# Fitting an antibody to a charged loop and its flanking helices

A surface that mixes acidic, basic and aromatic side chains poses a chemical problem: a binder must cover the greasy patches while compensating any charges it takes out of water. Such a site, a polar loop and the helices around it, was presented here by a phage gp6-like head-tail connector protein from Clostridia.

Target sequence: MVTVDEVKTHLRIQHDEEDGYLESLIRQAQATAEDYCRVQFSEPAPEPVRLAVLLFVSHYYENRDNPDRAIYATMRIAFENLLYPYRDPVKMF

Starting antibody Fv: VH: EVQLVESGGGLVQPGGSLRLSCAASGFTFSSYDMNWVRQAPGKGLEWVGQILKFVKFVTTHYAESVKGRFTISRDDSKNSLYLQMNSLKTEDTAVYYCARFDDDDFSLDYWGQGTTVTVSS VL: DIVMTQTPLSLSVTPGQPASISCKSSQSLVDENGDTFFNWVLQKPGQSPQRLIYEASNRASGVPDRFSGSGSGTDFTLKISRVEAEDVGVYYCMQVRRNYTFGQGTKLEIK

Positions were numbered sequentially along each chain, not by an antibody convention. All structures and binding effects were computed, and only experiments could confirm them. Each mutant was made from, and compared with, the baseline, the best design up to that point.

## Mutant 1: light-chain R97Y

The first mutation was light-chain R to Y at position 97, in CDR-L3. The arginine lay against target D68, formed a salt bridge with it, and shared a backbone hydrogen bond with target R69.

Computed binding went down sharply, and the baseline stayed. No reliable pose emerged, but losing the charge pair was a plausible cause.

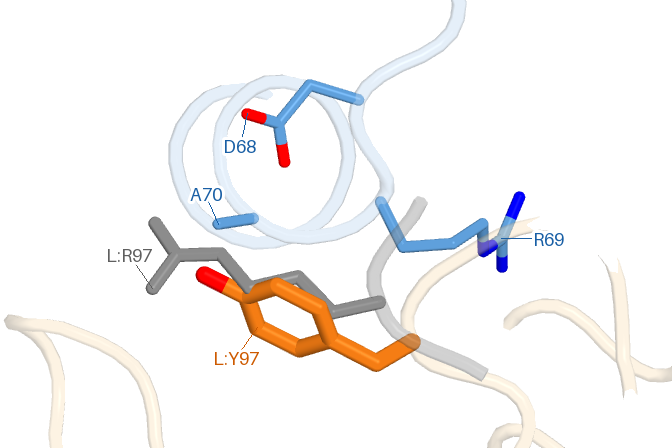
Light-chain R97Y beside target D68, R69 and A70, with the old side chain gray, the new one orange and target residues blue. Each close-up shows one of several predicted models, with close polar atoms joined by dashes; a bond that most other predictions lack is treated as absent in the text.

## Mutant 2: heavy-chain F101Y, light-chain F37W and Y100I

Heavy-chain F to Y at position 101 (CDR-H3) accompanied light-chain F to W at position 37 (CDR-L1) and Y to I at position 100 (CDR-L3). All three original rings touched target R69; F37 also met target A70, and Y100 hydrogen-bonded to R69.

The combination was predicted to be beneficial and became the baseline. Y101 stayed against R69, while the larger W37 additionally reached target A73, which heavy-chain F106 released. I100 only grazed R69, but the light-chain V96 backbone gained a hydrogen bond to it. The fit around this arginine may have improved, though no mutation was isolated.

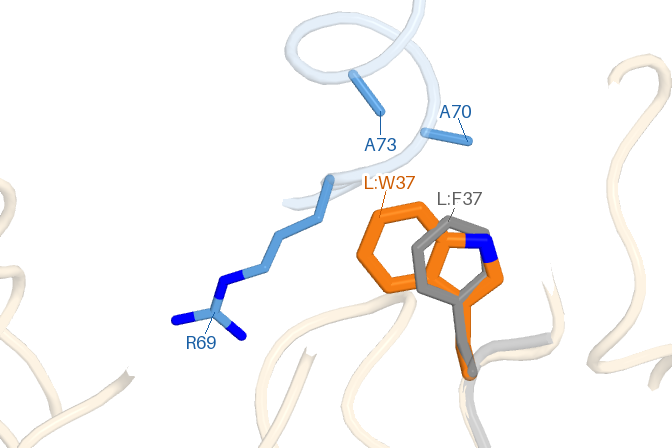
Light-chain F37W with target R69, A70 and A73.

## Mutant 3: heavy-chain Y101F, light-chain E32D and R98K

Heavy-chain Y to F at position 101 joined light-chain E to D at position 32 and R to K at position 98. Y101 touched target R69, E32 had no lasting contact, and R98 covered target P67 and D68, salt-bridging the latter.

The set was predicted to be neutral and was not kept. F101 and K98 preserved the packing, and D32 stayed free. Both the salt bridge and the light-chain V96 hydrogen bond disappeared, suggesting that neither was essential.

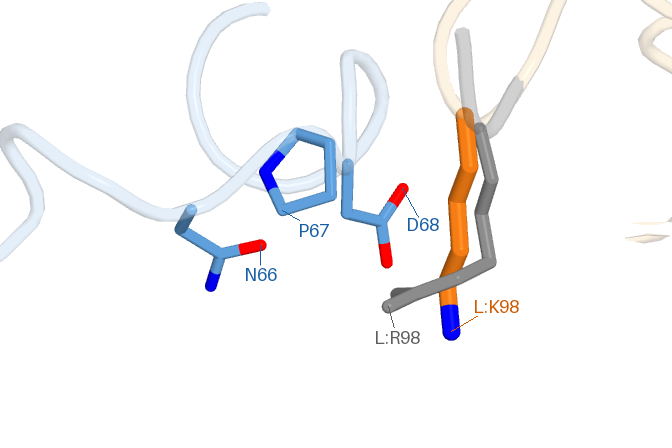
Light-chain R98K near target N66, P67 and D68.

## Mutant 4: heavy-chain F54S, light-chain R97L and N99S

Heavy-chain F to S at position 54 (CDR-H2) came with light-chain R to L at position 97 and N to S at position 99. F54 rested on target Q28, F56 and Y60, R97 paired with target D68, and N99 brushed target P67 and R69.

This mutant ranked lower and was dropped. S54 lost steady contact, and S99 only skimmed P67. L97 kept the backbone bond and met target A70 but left D68. Lost aromatic packing, lost charge pairing or both could have been responsible.

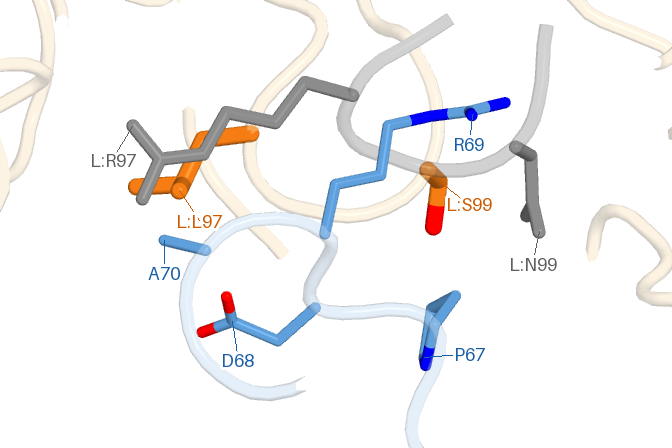
Light-chain R97L and N99S along target P67, D68, R69 and A70.

## Mutant 5: heavy-chain F54L and Y101F, light-chain W37F

The mutations were heavy-chain F to L at position 54 and Y to F at position 101, plus light-chain W to F at position 37. On the target, F54 contacted Q28, F56 and Y60, Y101 met R69, and W37 spanned R69, A70 and A73.

Computed binding was essentially unchanged, so the baseline stood. L54 and F101 retained their partners, and heavy-chain F106 recovered A73 as F37 gave it up. Similar hydrophobic coverage probably explained the tolerance.

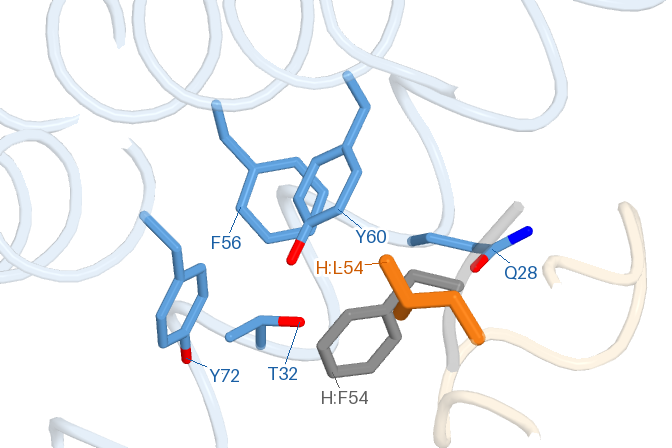
Heavy-chain F54L among target Q28, F56 and Y60.

## Mutant 6: heavy-chain F54R and Y101F, light-chain R97F

Heavy-chain F to R at position 54 and Y to F at position 101 were combined with light-chain R to F at position 97. The old residues engaged, respectively, the patch around target F56, target R69 and target D68.

The set was predicted to be strongly deleterious and was discarded. Without a dependable pose the cause was uncertain, although removing R97 echoed the first mutant.

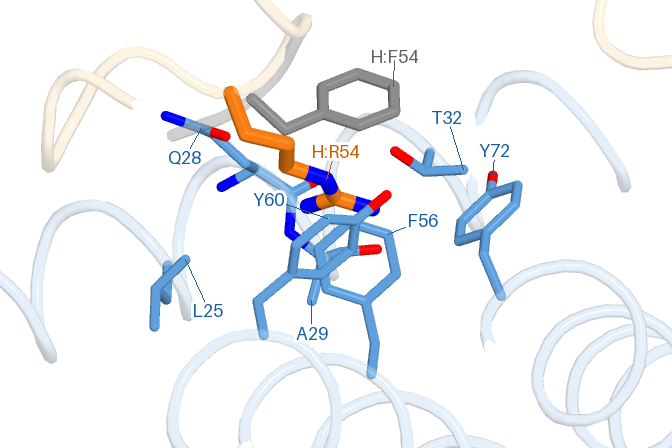
Heavy-chain F54R laid onto the baseline pose near target Q28, F56 and Y60.

## Mutant 7: heavy-chain F54R and F57W, light-chain V96D

Heavy-chain F to R at position 54 and F to W at position 57 joined light-chain V to D at position 96. F54 occupied the patch around target F56, F57 leaned on target Y21, and the V96 backbone bonded to target R69.

The mutant ranked about level and was not adopted. R54 and W57 made only glancing contacts, D96 kept the backbone bond, and heavy-chain D33 lost its salt bridge to R69. New hydrogen bonds may have compensated, linking heavy-chain T59 to the target R64 backbone and the light-chain N99 backbone to target P67 and R69.

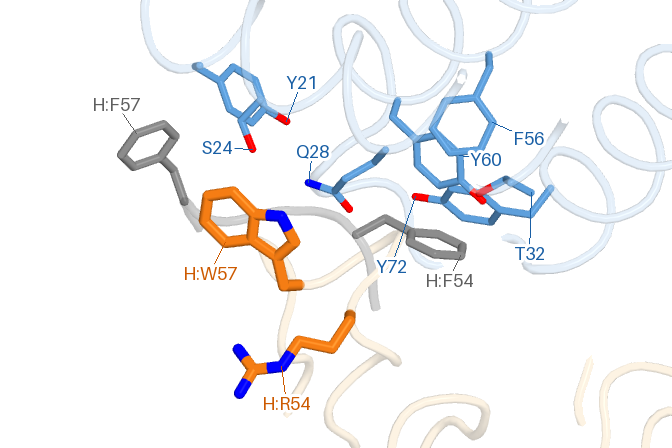
Heavy-chain F54R and F57W with target Y21, S24, Q28, F56 and Y60.

## Mutant 8: heavy-chain F54L and Y101F, light-chain R97Y

Heavy-chain F to L at position 54 and Y to F at position 101 came with light-chain R to Y at position 97. The replaced residues had contacted the target's F56 patch, R69 and D68, respectively.

These mutations were expected to reduce affinity greatly and were rejected. No trustworthy pose resulted. Because mutant 5 had tolerated both heavy-chain mutations, suspicion fell on position 97.

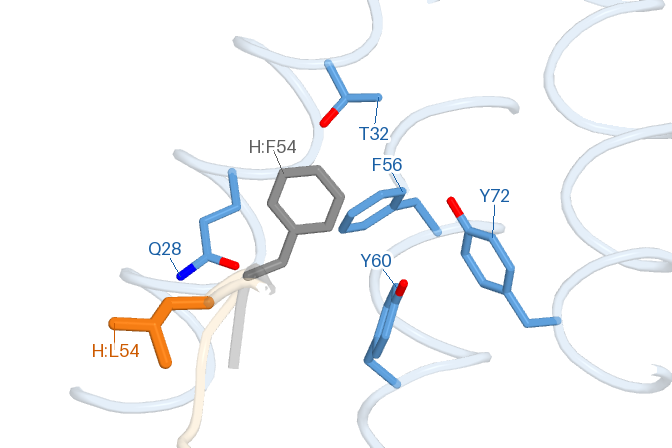
Heavy-chain F54L superimposed on the baseline pose beside target Q28, F56 and Y60.

## Mutant 9: heavy-chain F57L

Heavy-chain F to L at position 57 replaced the CDR-H2 ring resting on target Y21.

The predicted effect was neutral, leaving the baseline in place. Leucine still reached Y21, so this contact apparently did not require an aromatic ring.

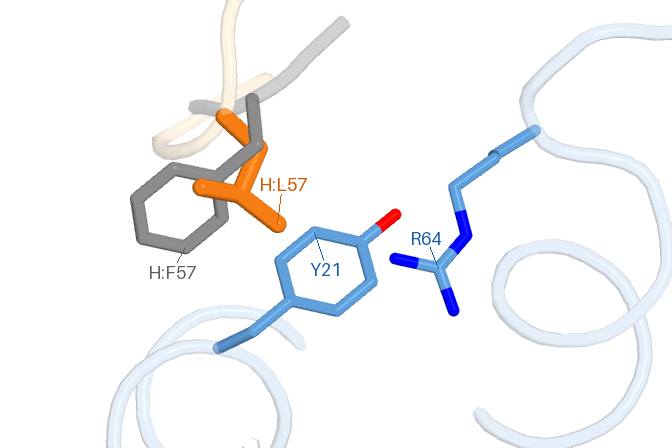
Heavy-chain F57L with target Y21 and R64.

## Mutant 10: heavy-chain F57L, light-chain A60D and R98K

Heavy-chain F to L at position 57 returned with light-chain A to D at position 60 (CDR-L2) and R to K at position 98. F57 touched target Y21, A60 had no steady partner, and R98 met target P67 and salt-bridged D68.

Computed binding went up, and all three mutations entered the baseline. L57 now lay against target S24, L25 and Q28, K98 touched D68 without a salt bridge, and D60 remained unengaged. The new leucine packing may have helped, but that mutation alone had been neutral, so the gain could not be assigned to it.

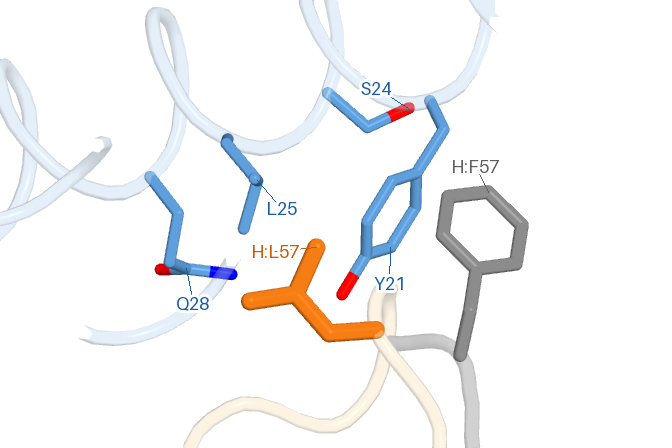
Heavy-chain F57L near target Y21, S24, L25 and Q28, with the old binder laid onto the new pose.

## Mutant 11: heavy-chain S31L, T59V and Y101R

The heavy chain received S to L at position 31, T to V at position 59 and Y to R at position 101. S31 grazed target D35, T59 grazed target R64, and Y101 lay against target R69.

The trio was predicted to destabilize the complex severely and was set aside. No credible pose was found, though placing an arginine beside R69 might have caused repulsion.

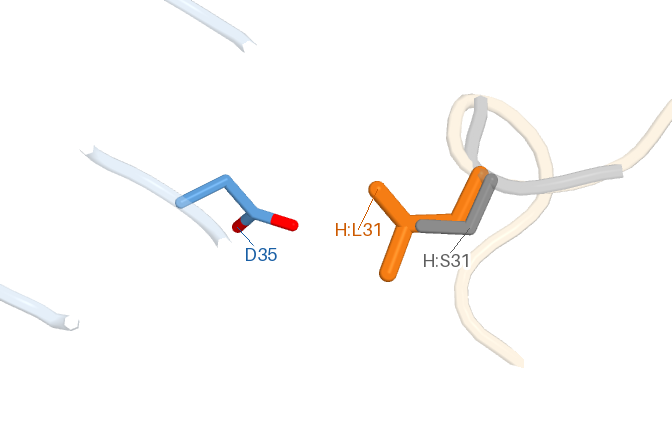
Heavy-chain S31L placed on the baseline pose near target D35.

## Mutant 12: light-chain K98R

Light-chain K to R at position 98 reverted the lysine touching target D68.

Computed binding held steady, so lysine stayed. Arginine regained the D68 salt bridge and contact with target P67. With light-chain R97 already pairing with D68, a second bridge perhaps added little.

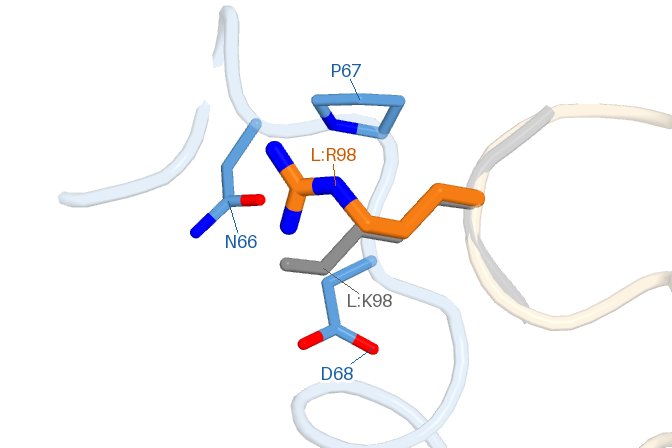
Light-chain K98R beside target N66, P67 and D68.

## Mutant 13: heavy-chain Y101L, light-chain K98W and N99M

Heavy-chain Y to L at position 101 accompanied light-chain K to W at position 98 and N to M at position 99. The old residues touched target R69, D68 and, faintly, P67, respectively.

The mutant was expected to reduce affinity and was not retained. L101 still met R69, W98 covered P67 and D68 and made a backbone hydrogen bond to R69, and M99 had no lasting contact. These contacts did not readily explain the decline.

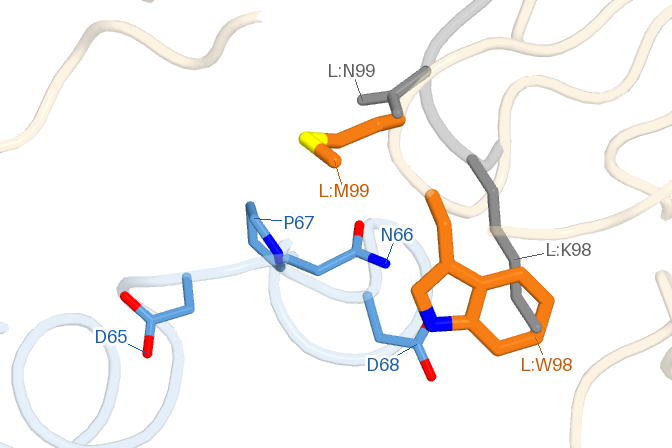
Light-chain K98W and N99M with target D65, N66, P67 and D68.

## Mutant 14: heavy-chain D33T and L52V, light-chain N33D

Heavy-chain D to T at position 33 and L to V at position 52 joined light-chain N to D at position 33. The aspartate salt-bridged target R69, the leucine lacked a steady partner, and the asparagine hydrogen-bonded to target T74.

Predicted to be deleterious, the set was dropped. Neither new heavy-chain residue engaged the target, while light-chain D33 kept the T74 bond. The missing salt bridge may have mattered, although mutant 7 had absorbed that loss while gaining other bonds.

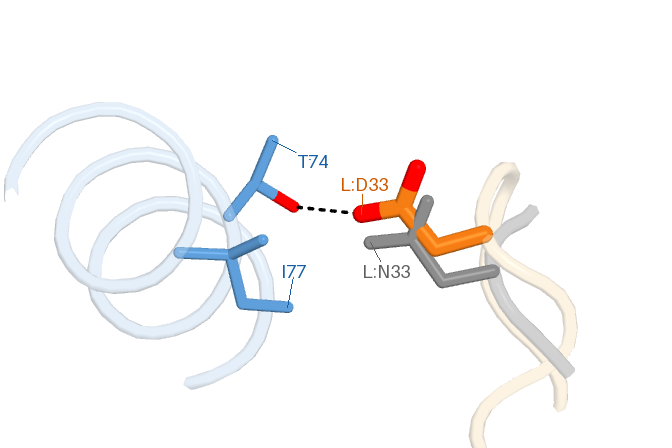
Light-chain N33D near target T74 and I77.

## Mutant 15: heavy-chain Y32N

Heavy-chain Y to N at position 32 altered a CDR-H1 residue with no persistent target contact.

The mutant ranked far higher and became the baseline. N32 made no steady contact either, but the pose shifted. Heavy-chain L52 gained target Y72, heavy-chain F54 exchanged target Q28 and Y60 for M75 and R76, and heavy-chain L57 left target L25. Removing the bulky ring may have indirectly let CDR-H2 settle better against the helices.

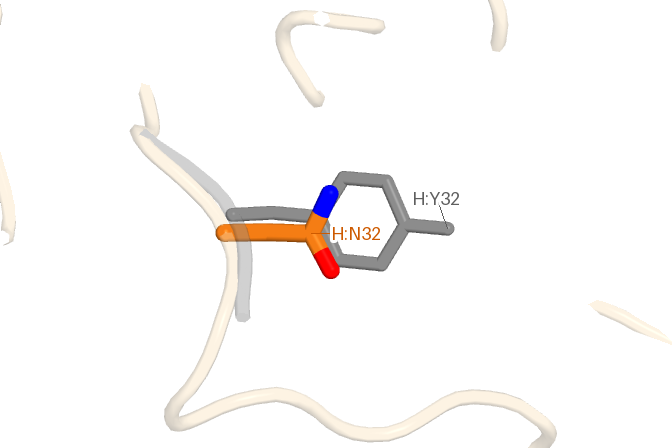
Heavy-chain Y32N with the old binder laid onto the new pose and no target residue close enough to draw.

## Mutant 16: heavy-chain Q50D

Heavy-chain Q to D at position 50 replaced a CDR-H2 hydrogen-bond partner of target R69.

Affinity was expected to stay about the same, and glutamine remained. D50 formed a salt bridge with R69, while heavy-chain F54 lost contact with target T32. That loss, or the cost of stripping water from a carboxylate, may have offset the attraction.

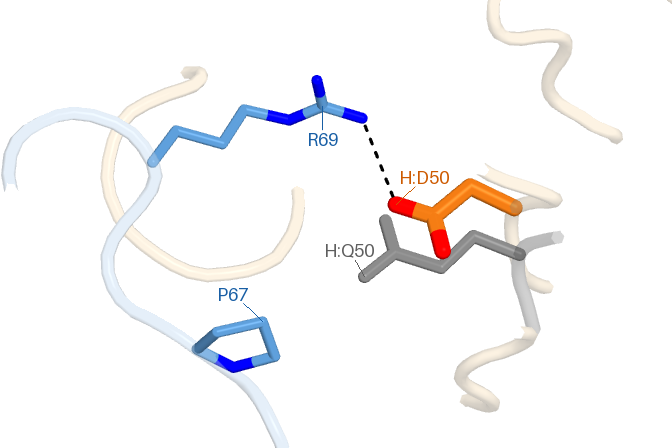
Heavy-chain Q50D with target P67 and R69.

## Mutant 17: light-chain R97Y

Light-chain R to Y at position 97 was repeated on the current baseline, where arginine still salt-bridged target D68 and bonded to the target R69 backbone.

Computed binding went down, and arginine was kept. Y97 preserved the backbone bond and touched target D68 and A70, but offered no positive charge. The heavy-chain D33 bridge to R69 and the light-chain K98 contact with D68 also vanished. Packing apparently could not replace charge pairing here.

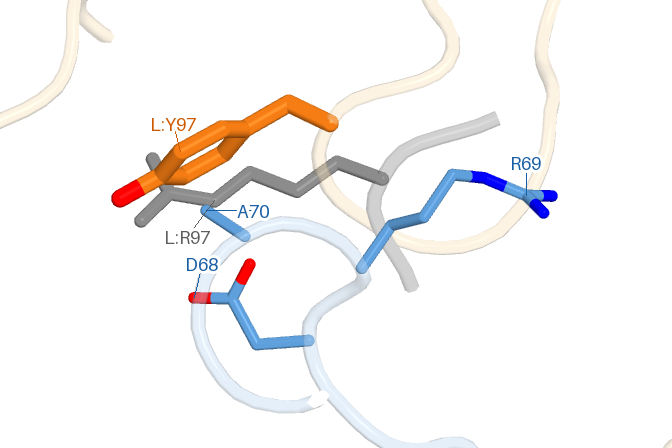
Light-chain R97Y against target D68, R69 and A70.

## What the predictions favored

Mutant 15 was the best design, ranking far above the start. Its heavy chain had acquired N32, L57 and Y101, and its light chain W37, D60, K98 and I100.

Final design: VH: EVQLVESGGGLVQPGGSLRLSCAASGFTFSSNDMNWVRQAPGKGLEWVGQILKFVKLVTTHYAESVKGRFTISRDDSKNSLYLQMNSLKTEDTAVYYCARYDDDDFSLDYWGQGTTVTVSS VL: DIVMTQTPLSLSVTPGQPASISCKSSQSLVDENGDTWFNWVLQKPGQSPQRLIYEASNRDSGVPDRFSGSGSGTDFTLKISRVEAEDVGVYYCMQVRKNITFGQGTKLEIK

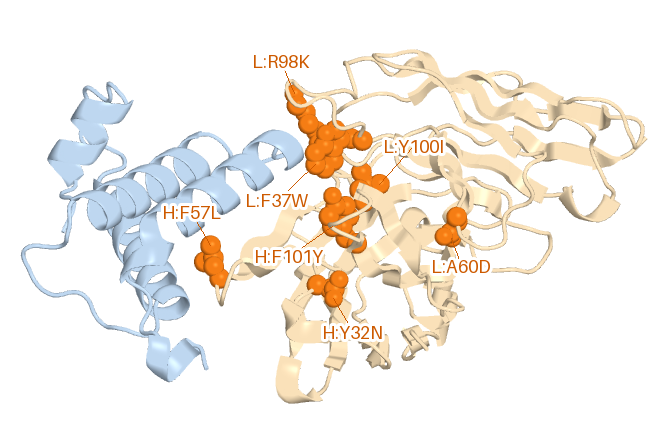
The final complex, with the target pale blue, the binder pale orange and side chains that differ from the start as orange spheres.

At the target loop, the predictions favored complementary charges. The clearest preference was arginine at light-chain position 97, opposite target D68: every mutant that replaced it ranked lower. Position 98 beside it accepted lysine or arginine. Target R69 was held by an acid at heavy-chain position 33, a polar or acidic partner at heavy-chain position 50, and aromatic rings at heavy-chain position 101 and light-chain position 37.

On the helices, the favored pose used hydrophobic CDR-H2 side chains. Heavy-chain L52 met target Y72, and heavy-chain F54 nestled among target T32, F56, M75, R76 and F79. Heavy-chain V55 covered target T32, D35 and Y36, while heavy-chain L57 reached target F56 and Y60. Nearby, heavy-chain D103 paired with target R76. This pose appeared when asparagine replaced tyrosine at heavy-chain position 32, outside the direct contacts.

The predictions argued against aromatic or aliphatic replacements for light-chain R97 and, more tentatively, against adding positive charge or removing an acid beside target R69. Extra salt bridges to already paired target charges brought no computed gain.